Substitutions in a nanobody designed against a Raineyella protein

The target was a protein-tyrosine-phosphatase-like N-terminal domain-containing protein from Raineyella, and the sequence used may represent a single domain of it. The site was largely helical, with acidic, basic and hydrophobic side chains lying close together. The binder was a nanobody (VHH) of 125 residues.

Target sequence: MDAERDRLISQIVRELTPGYRGVFDPDQIATVVNDAWDLLEHHSTINSYLPNLVTRRAREQLAALTAV

Starting design: DVQLVESGGGLVNPGGSLRLSCAASGRRTSFLGTGWFRQAPGKEREFVVAIFLNGRTRDAVSLEGRFTISRDNAKNTVYLQINSLRPEDTAVYYCASALRVPPDLSFGPEDAHYWGQGTLVTVSS

This is the structural model for those sequences.
Amino acid sequence: MDAERDRLISQIVRELTPGYRGVFDPDQIATVVNDAWDLLEHHSTINSYLPNLVTRRAREQLAALTAV
Amino acid sequence: DVQLVESGGGLVNPGGSLRLSCAASGRRTSFLGTGWFRQAPGKEREFVVAIFLNGRTRDAVSLEGRFTISRDNAKNTVYLQINSLRPEDTAVYYCASALRVPPDLSFGPEDAHYWGQGTLVTVSS
Repeated sequence: MDAERDRLISQIVRELTPGYRGVFDPDQIATVVNDAWDLLEHHSTINSYLPNLVTRRAREQLAALTAV
Repeated sequence: DVQLVESGGGLVNPGGSLRLSCAASGRRTSFLGTGWFRQAPGKEREFVVAIFLNGRTRDAVSLEGRFTISRDNAKNTVYLQINSLRPEDTAVYYCASALRVPPDLSFGPEDAHYWGQGTLVTVSS
């Protein structure tokens, strides 16, 4: 459970990192991804494909943080 | 699990200054946003100031910049510096962390996922 989550989060962070070079470091991206995972995992929604939902939410949150 | 603990509250004179601390511990010690709210007797909890993952901050315009937030990542602690204290600043101050950020970077109580127990600030009249 934790090992599978850690593996998937690491993969998501690696996929997101190149698009935010110079803006967010990988640890910051990992924070956003973990927050998205915690929110979506504890939601009442029954969706078994969390990694895709987490990735989409992480992109939205990173965009919100960089908006002017 | 996740714990936020406020400290630094107390009795202060008008015009004085005070620094509050919010220490995070447990499974998560870094958050997309961390902010301070306050609740005076008989009033709703209101937003004071927040700091976000990228270091950007937002404060309530009505507080005229008297409230400054900062973060020490090495200590997993967020600070609230309160200057030029007034009797109307008397309230319980709560630390809160956000797991999501609306596009306009607003930070209301509905955006917070974790809350501290609060620390009382009393400004003598």

Residues were numbered sequentially along each chain, not by an antibody scheme. At the outset, the binder's CDR1 loop paired Arg27 and Arg28 with the target's aspartates and set Leu32 against the target's Val32, Gln61 and Leu65. CDR2 and CDR3 approached that same leucine from their own positions. Each mutant was compared with the best design so far, called the working design. All structures and outcomes were predictions, with no affinity measurements behind them.

The first mutant combined R28Y, F52G, R100S and L105Y, and the takeaway was that predicted binding deteriorated. The binder's Arg28 had formed salt bridges with the target's Asp35 and Asp38, which a neutral tyrosine cannot do. That loss was a plausible cause, but the mutant could not be placed reliably on the target, and no substitution could be singled out.

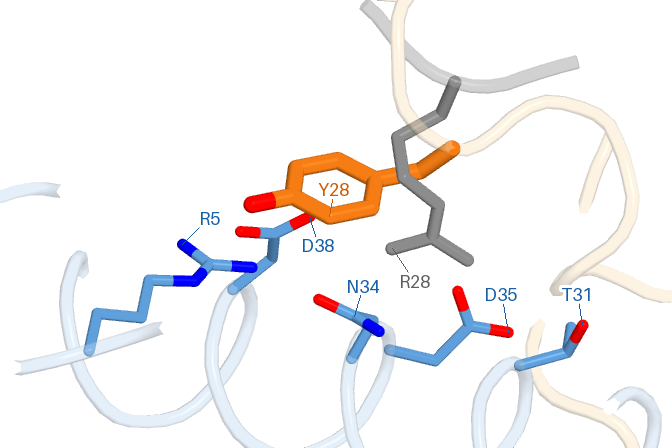
R28Y laid onto the earlier design's pose near the target's Asn34, Asp35 and Asp38, with the old side chain gray, the new one orange and target residues blue. Each close-up shows one of several predicted models, with close polar atoms joined by dashes; the discussion ignores those that don't recur across predictions.

With R27N, S30N, L53G and L105V, the modelled association seemed to weaken, and no dependable complex emerged. The binder gave up the charge that paired Arg27 with the target's Asp38, along with the Leu53 side chain that had rested on the target's Gln28, Thr31 and Leu65. Either loss could have mattered.

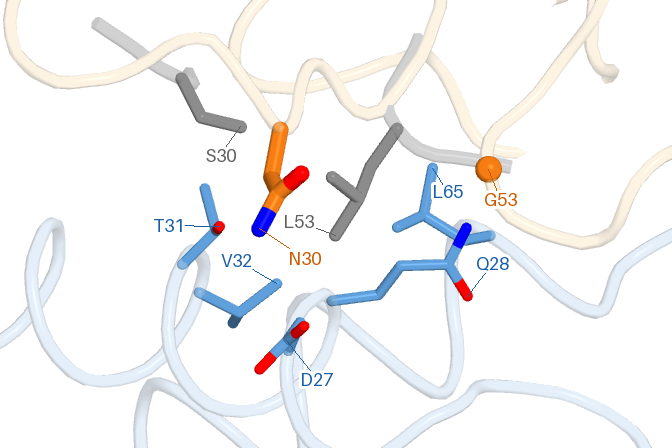
L53G and S30N beside the target's Gln28, Thr31, Val32 and Leu65.

The binder was next altered by N54V and P102F, and its predicted grip stayed about as it was. In CDR2, Asn54 had hydrogen-bonded to the backbone of the target's Leu65, whereas valine lay against the target's Phe24. A hydrophobic contact may thus have compensated for a polar one. The binder's Phe102 found no lasting partner, and its Leu99 left the target's Asp35.

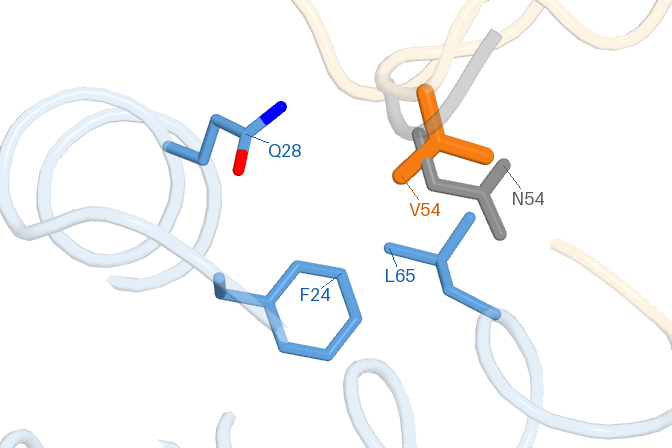
N54V near the target's Phe24, Gln28 and Leu65.

For R28S alone, the computed result was poorer binding, with no convincing placement. Serine is uncharged and too short to reproduce the arginine's reach to the target's Asn34, Asp35 and Asp38. This suggested that the acidic patch favored a long, positive side chain.

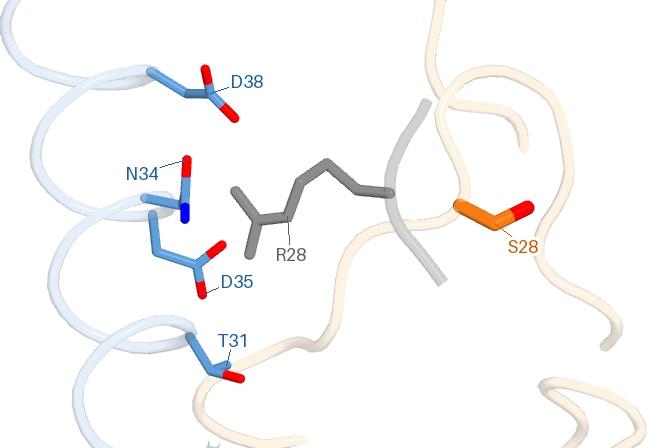
R28S near the target's Asn34, Asp35 and Asp38.

With L32Y and R56L, the association was predicted to deteriorate, and the binding arrangement became uncertain. The binder's Leu32 had fitted among the target's Val32, Gln61 and Leu65, where a tyrosine ring may have been too bulky. Leucine at binder position 56 also lacked arginine's means of hydrogen bonding to the backbone of the target's Ala67.

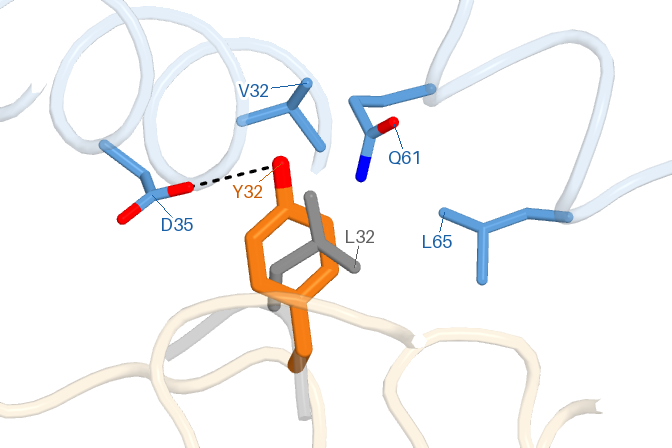
L32Y among the target's Val32, Asp35, Gln61 and Leu65.

The single substitution N54Q tightened the predicted grip. Glutamine kept the hydrogen bond to the backbone of the target's Leu65 while also pressing against Leu65 and Phe24. Its extra methylene apparently let it combine the polar role of asparagine with the nonpolar role of valine. Elsewhere, the binder's Leu99 backbone bonded to the target's Arg57, Tyr114 bonded to the target's Asp38, and Val101 reached the target's Ala64, although Leu32 and Leu99 lost some packing. This mutant became the working design.

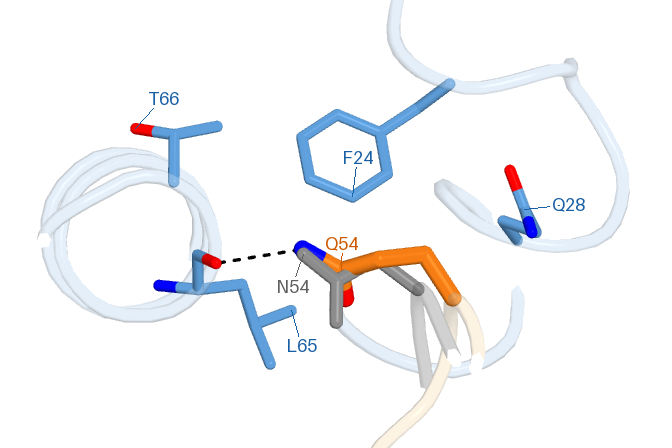
N54Q beside the target's Phe24, Gln28, Leu65 and Thr66.

The takeaway for V101I was a large fall in predicted binding. In CDR3, Val101 had lain against the target's Ala64 and Leu65 while its backbone hydrogen-bonded to the target's Gln61. The mutant yielded no trustworthy complex, hinting that this spot tolerated even one additional carbon poorly.

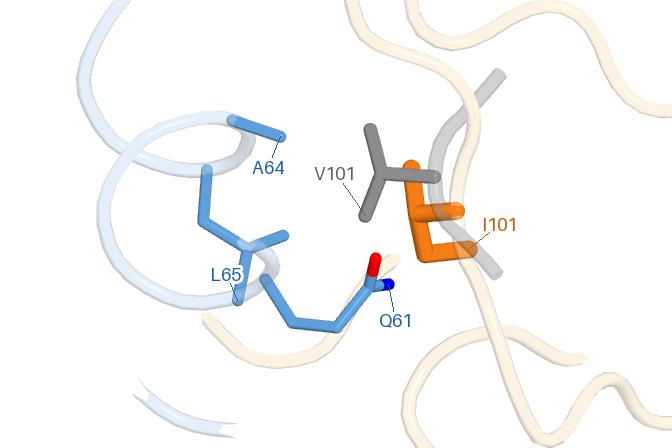
V101I beside the target's Gln61, Ala64 and Leu65.

With F52Y and V101I together, the modelled association also seemed to deteriorate, though less severely. The binder's Ile101 kept the backbone bond to the target's Gln61 but no longer nestled against Ala64 and Leu65, consistent with a poorer fit. Tyr52, like the phenylalanine before it, only grazed the target's Leu65. The hydrogen bonds recently acquired by the binder's Leu99 and Tyr114 disappeared.

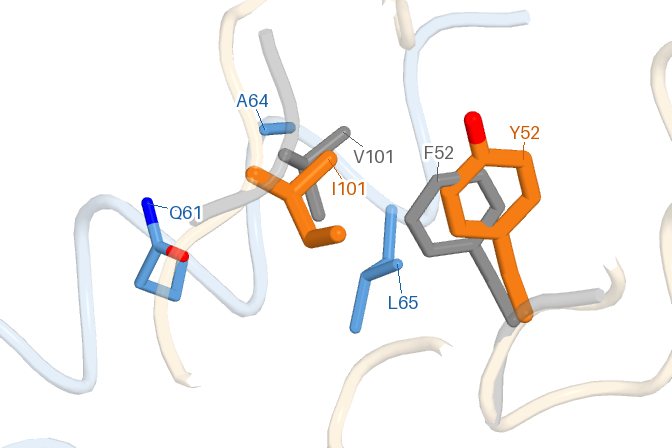
V101I and F52Y with the target's Gln61, Ala64 and Leu65.

The binder was then altered by F52Y, R100S, L105G and H113N, and its predicted grip was tightened. In CDR3, Arg100 had lain near the target's Arg57, a like charge, whereas serine hydrogen-bonded to it. In CDR2, Tyr52 now settled on the target's Leu65 and Val68, and Arg58 also reached Val68. Gly105 merely brushed that valine, Asn113 made no steady contact, and CDR1 lost hydrogen bonds to the target's Thr31 and Asp35. Relief of repulsion and fuller packing were both plausible explanations, but neither was isolated. All four substitutions passed into the working design.

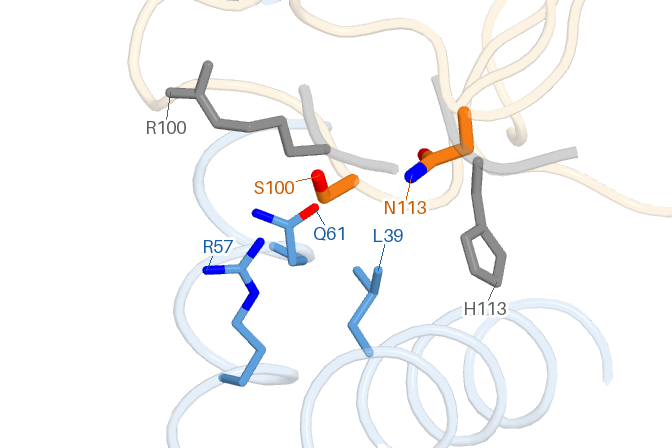
R100S and H113N with the target's Leu39, Arg57 and Gln61.

For L32I, Y52I, R58G and V101Y, the computed verdict was much weaker binding, with no reliable placement. All four binder positions had packed against the target: Leu32 around Val32 and Gln61, Tyr52 and Arg58 on Val68, and Val101 on Ala64. A large ring at position 101 was one suspect, given the result with isoleucine.

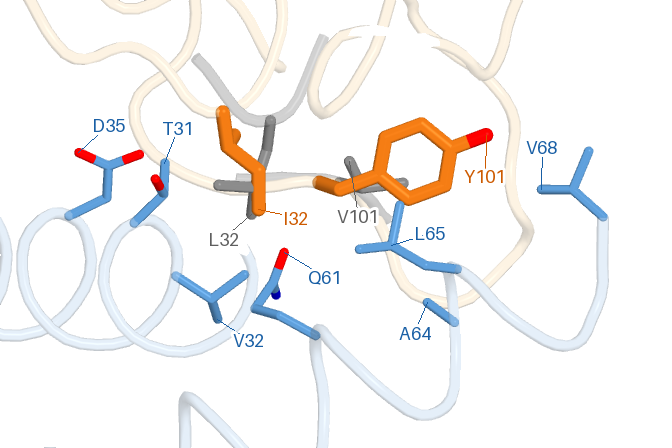
L32I and V101Y with the target's Val32, Asp35, Gln61, Ala64 and Leu65.

With R28Y, S30Y, F31H and G105W, the predicted association deteriorated sharply, leaving the complex ill defined. The binder again lost the salt bridges from Arg28 to the target's Asp35 and Asp38. The other positions had touched the target only lightly, and large rings at 30 and 105 may have added crowding.

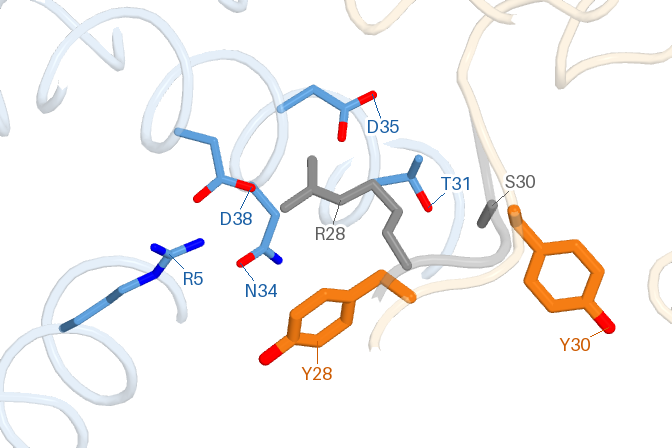
R28Y and S30Y laid onto the earlier design's pose near the target's Thr31, Asn34, Asp35 and Asp38.

V101D on its own greatly loosened the predicted grip, and no credible arrangement was found. Aspartate put a charge where the binder's valine had covered the target's nonpolar Ala64, not far from the target's acidic Glu60. Taken with isoleucine and tyrosine, it suggested that this position needed to be both compact and hydrophobic.

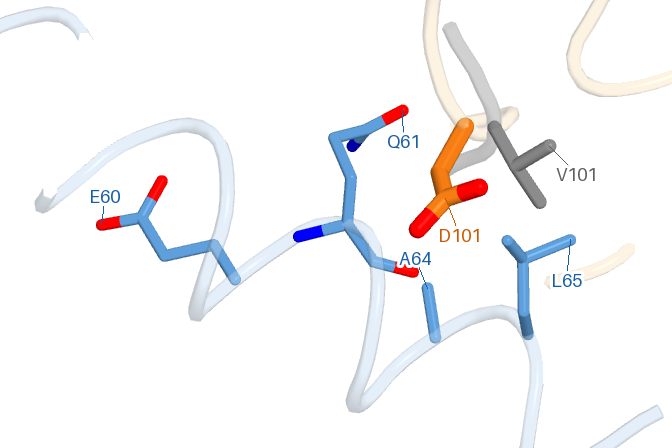
V101D laid onto the earlier design's pose near the target's Glu60, Gln61, Ala64 and Leu65.

The takeaway for L53Y with Q54D was that expected binding deteriorated greatly, without a dependable complex. The binder's Gln54 had hydrogen-bonded to the backbone of the target's Leu65 beside Phe24, and a shorter, charged aspartate was probably ill suited to those greasy surroundings. Tyrosine may also have overfilled the space that the binder's Leu53 occupied.

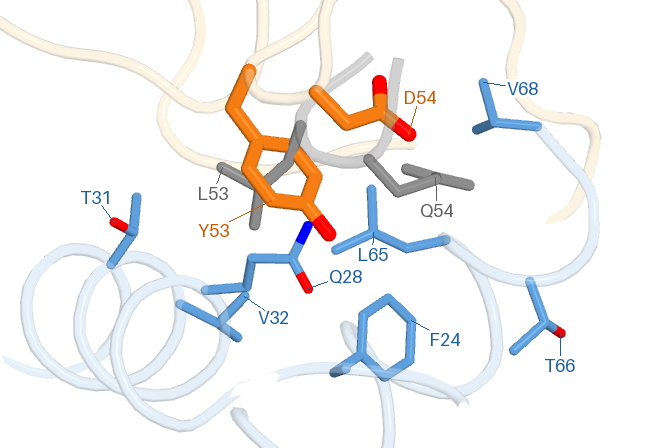
L53Y and Q54D near the target's Phe24, Gln28, Thr31 and Leu65.

With S30N, L53I, S100K and P103L, the modelled association seemed to weaken. The binder's Asn30 gained a hydrogen bond to the target's Thr31, Ile53 kept the leucine's partners, and Leu103 only skimmed the surface. Lys100, however, replaced serine's hydrogen bond with a positive charge close to the target's Arg57, making renewed repulsion the likeliest explanation.

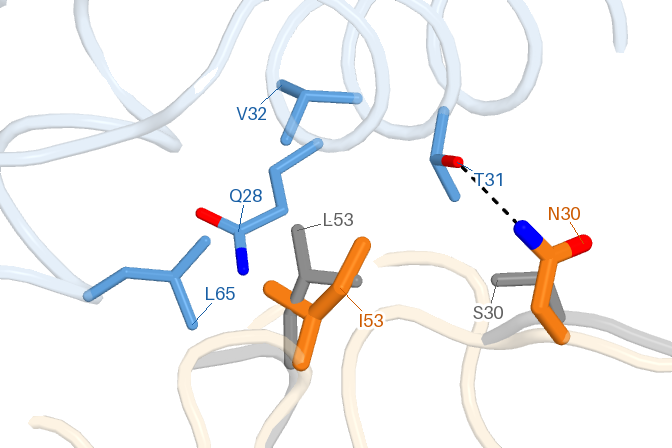
L53I and S30N beside the target's Gln28, Thr31, Val32 and Leu65.

The binder was altered by S30I, F31M, Y52W and L53F, which loosened its predicted grip. Ile30 rested on the target's Thr31 and Phe53 extended to the target's Val32, while Met31 had no stable partner. Yet Trp52 held only the target's Val68, losing Leu65, and the binder's Gln54 and Arg58 left the target's Phe24 and Val68, respectively. The larger rings may have displaced CDR2, so that added bulk cost existing contacts.

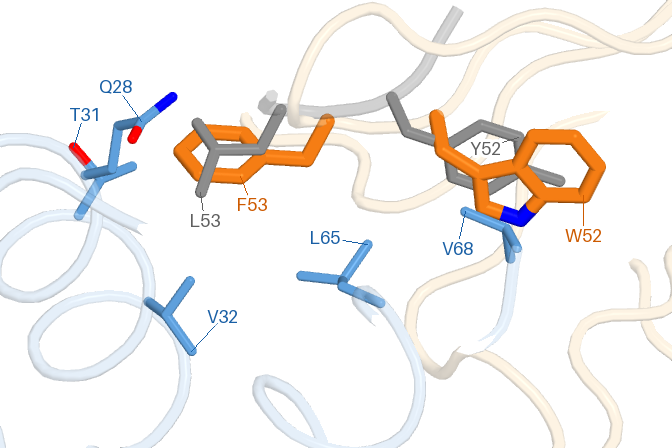
L53F and Y52W with the target's Gln28, Thr31, Val32, Leu65 and Val68.

For D111S, predicted binding held about steady. Neither aspartate nor serine at this CDR3 position engaged the target consistently, so the charge probably mattered little. The substitution was not retained.

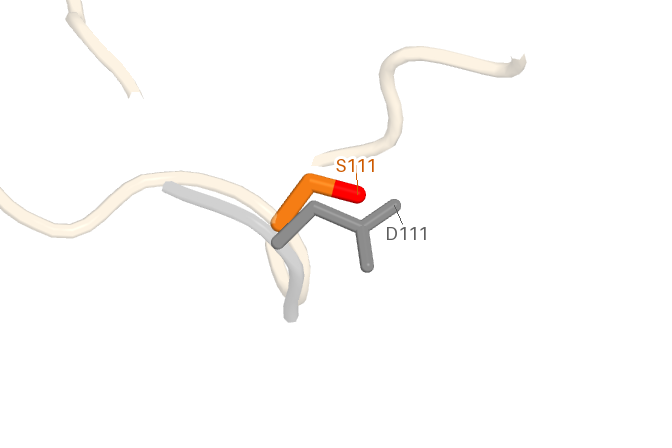
D111S, with no target residue close enough to be drawn.

With S30G and R56K, the association was predicted to improve. The binder's Gly30 grazed the target's Thr31 and Asp35 as serine had. Lys56 still lay against the target's Val68, but lacked the hydrogen bond that arginine had by then formed with its backbone. The contacts did not explain the gain. Both substitutions were kept.

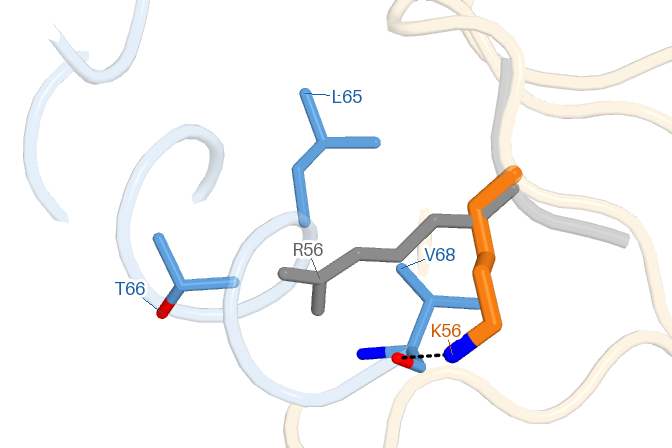
R56K near the target's Leu65, Thr66 and Val68.

This last mutant was the best design overall, carrying S30G, F52Y, N54Q, R56K, R100S, L105G and H113N. It was predicted to bind far better than the starting design, although its modelled interface was only moderately certain.

Final design: DVQLVESGGGLVNPGGSLRLSCAASGRRTGFLGTGWFRQAPGKEREFVVAIYLQGKTRDAVSLEGRFTISRDNAKNTVYLQINSLRPEDTAVYYCASALSVPPDGSFGPEDANYWGQGTLVTVSS

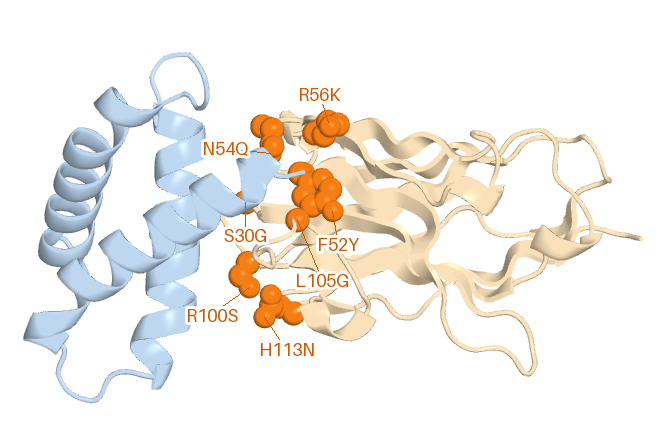
The whole final complex, with the target pale blue, the binder pale orange and side chains that differ from the start as orange spheres.

The predictions favored a binder that covered the target's hydrophobic patch at Phe24, Val32, Ala64, Leu65 and Val68 with closely fitting side chains. The clearest preferences were for glutamine at binder position 54, which both packed and hydrogen-bonded to the backbone, and for a compact valine at 101. Leu32, Tyr52, Leu53, Lys56 and Arg58 completed this cover, with less direct evidence for each, while Leu99 lay on the target's Asp35 and Leu39.

Around that patch, the predictions favored complementary charge and polarity. The target's Asp35 and Asp38 suited arginine in CDR1: every mutant lacking Arg28 fared worse, although Arg27 supplied the salt bridges in the final model. The target's Arg57 appeared to suit a small, neutral hydrogen-bonding partner such as Ser100. The changes to avoid were removing the CDR1 arginines and enlarging or charging position 101, and, more tentatively, placing a positive charge at 100, an acid at 54, or aromatic rings at 32 and 53.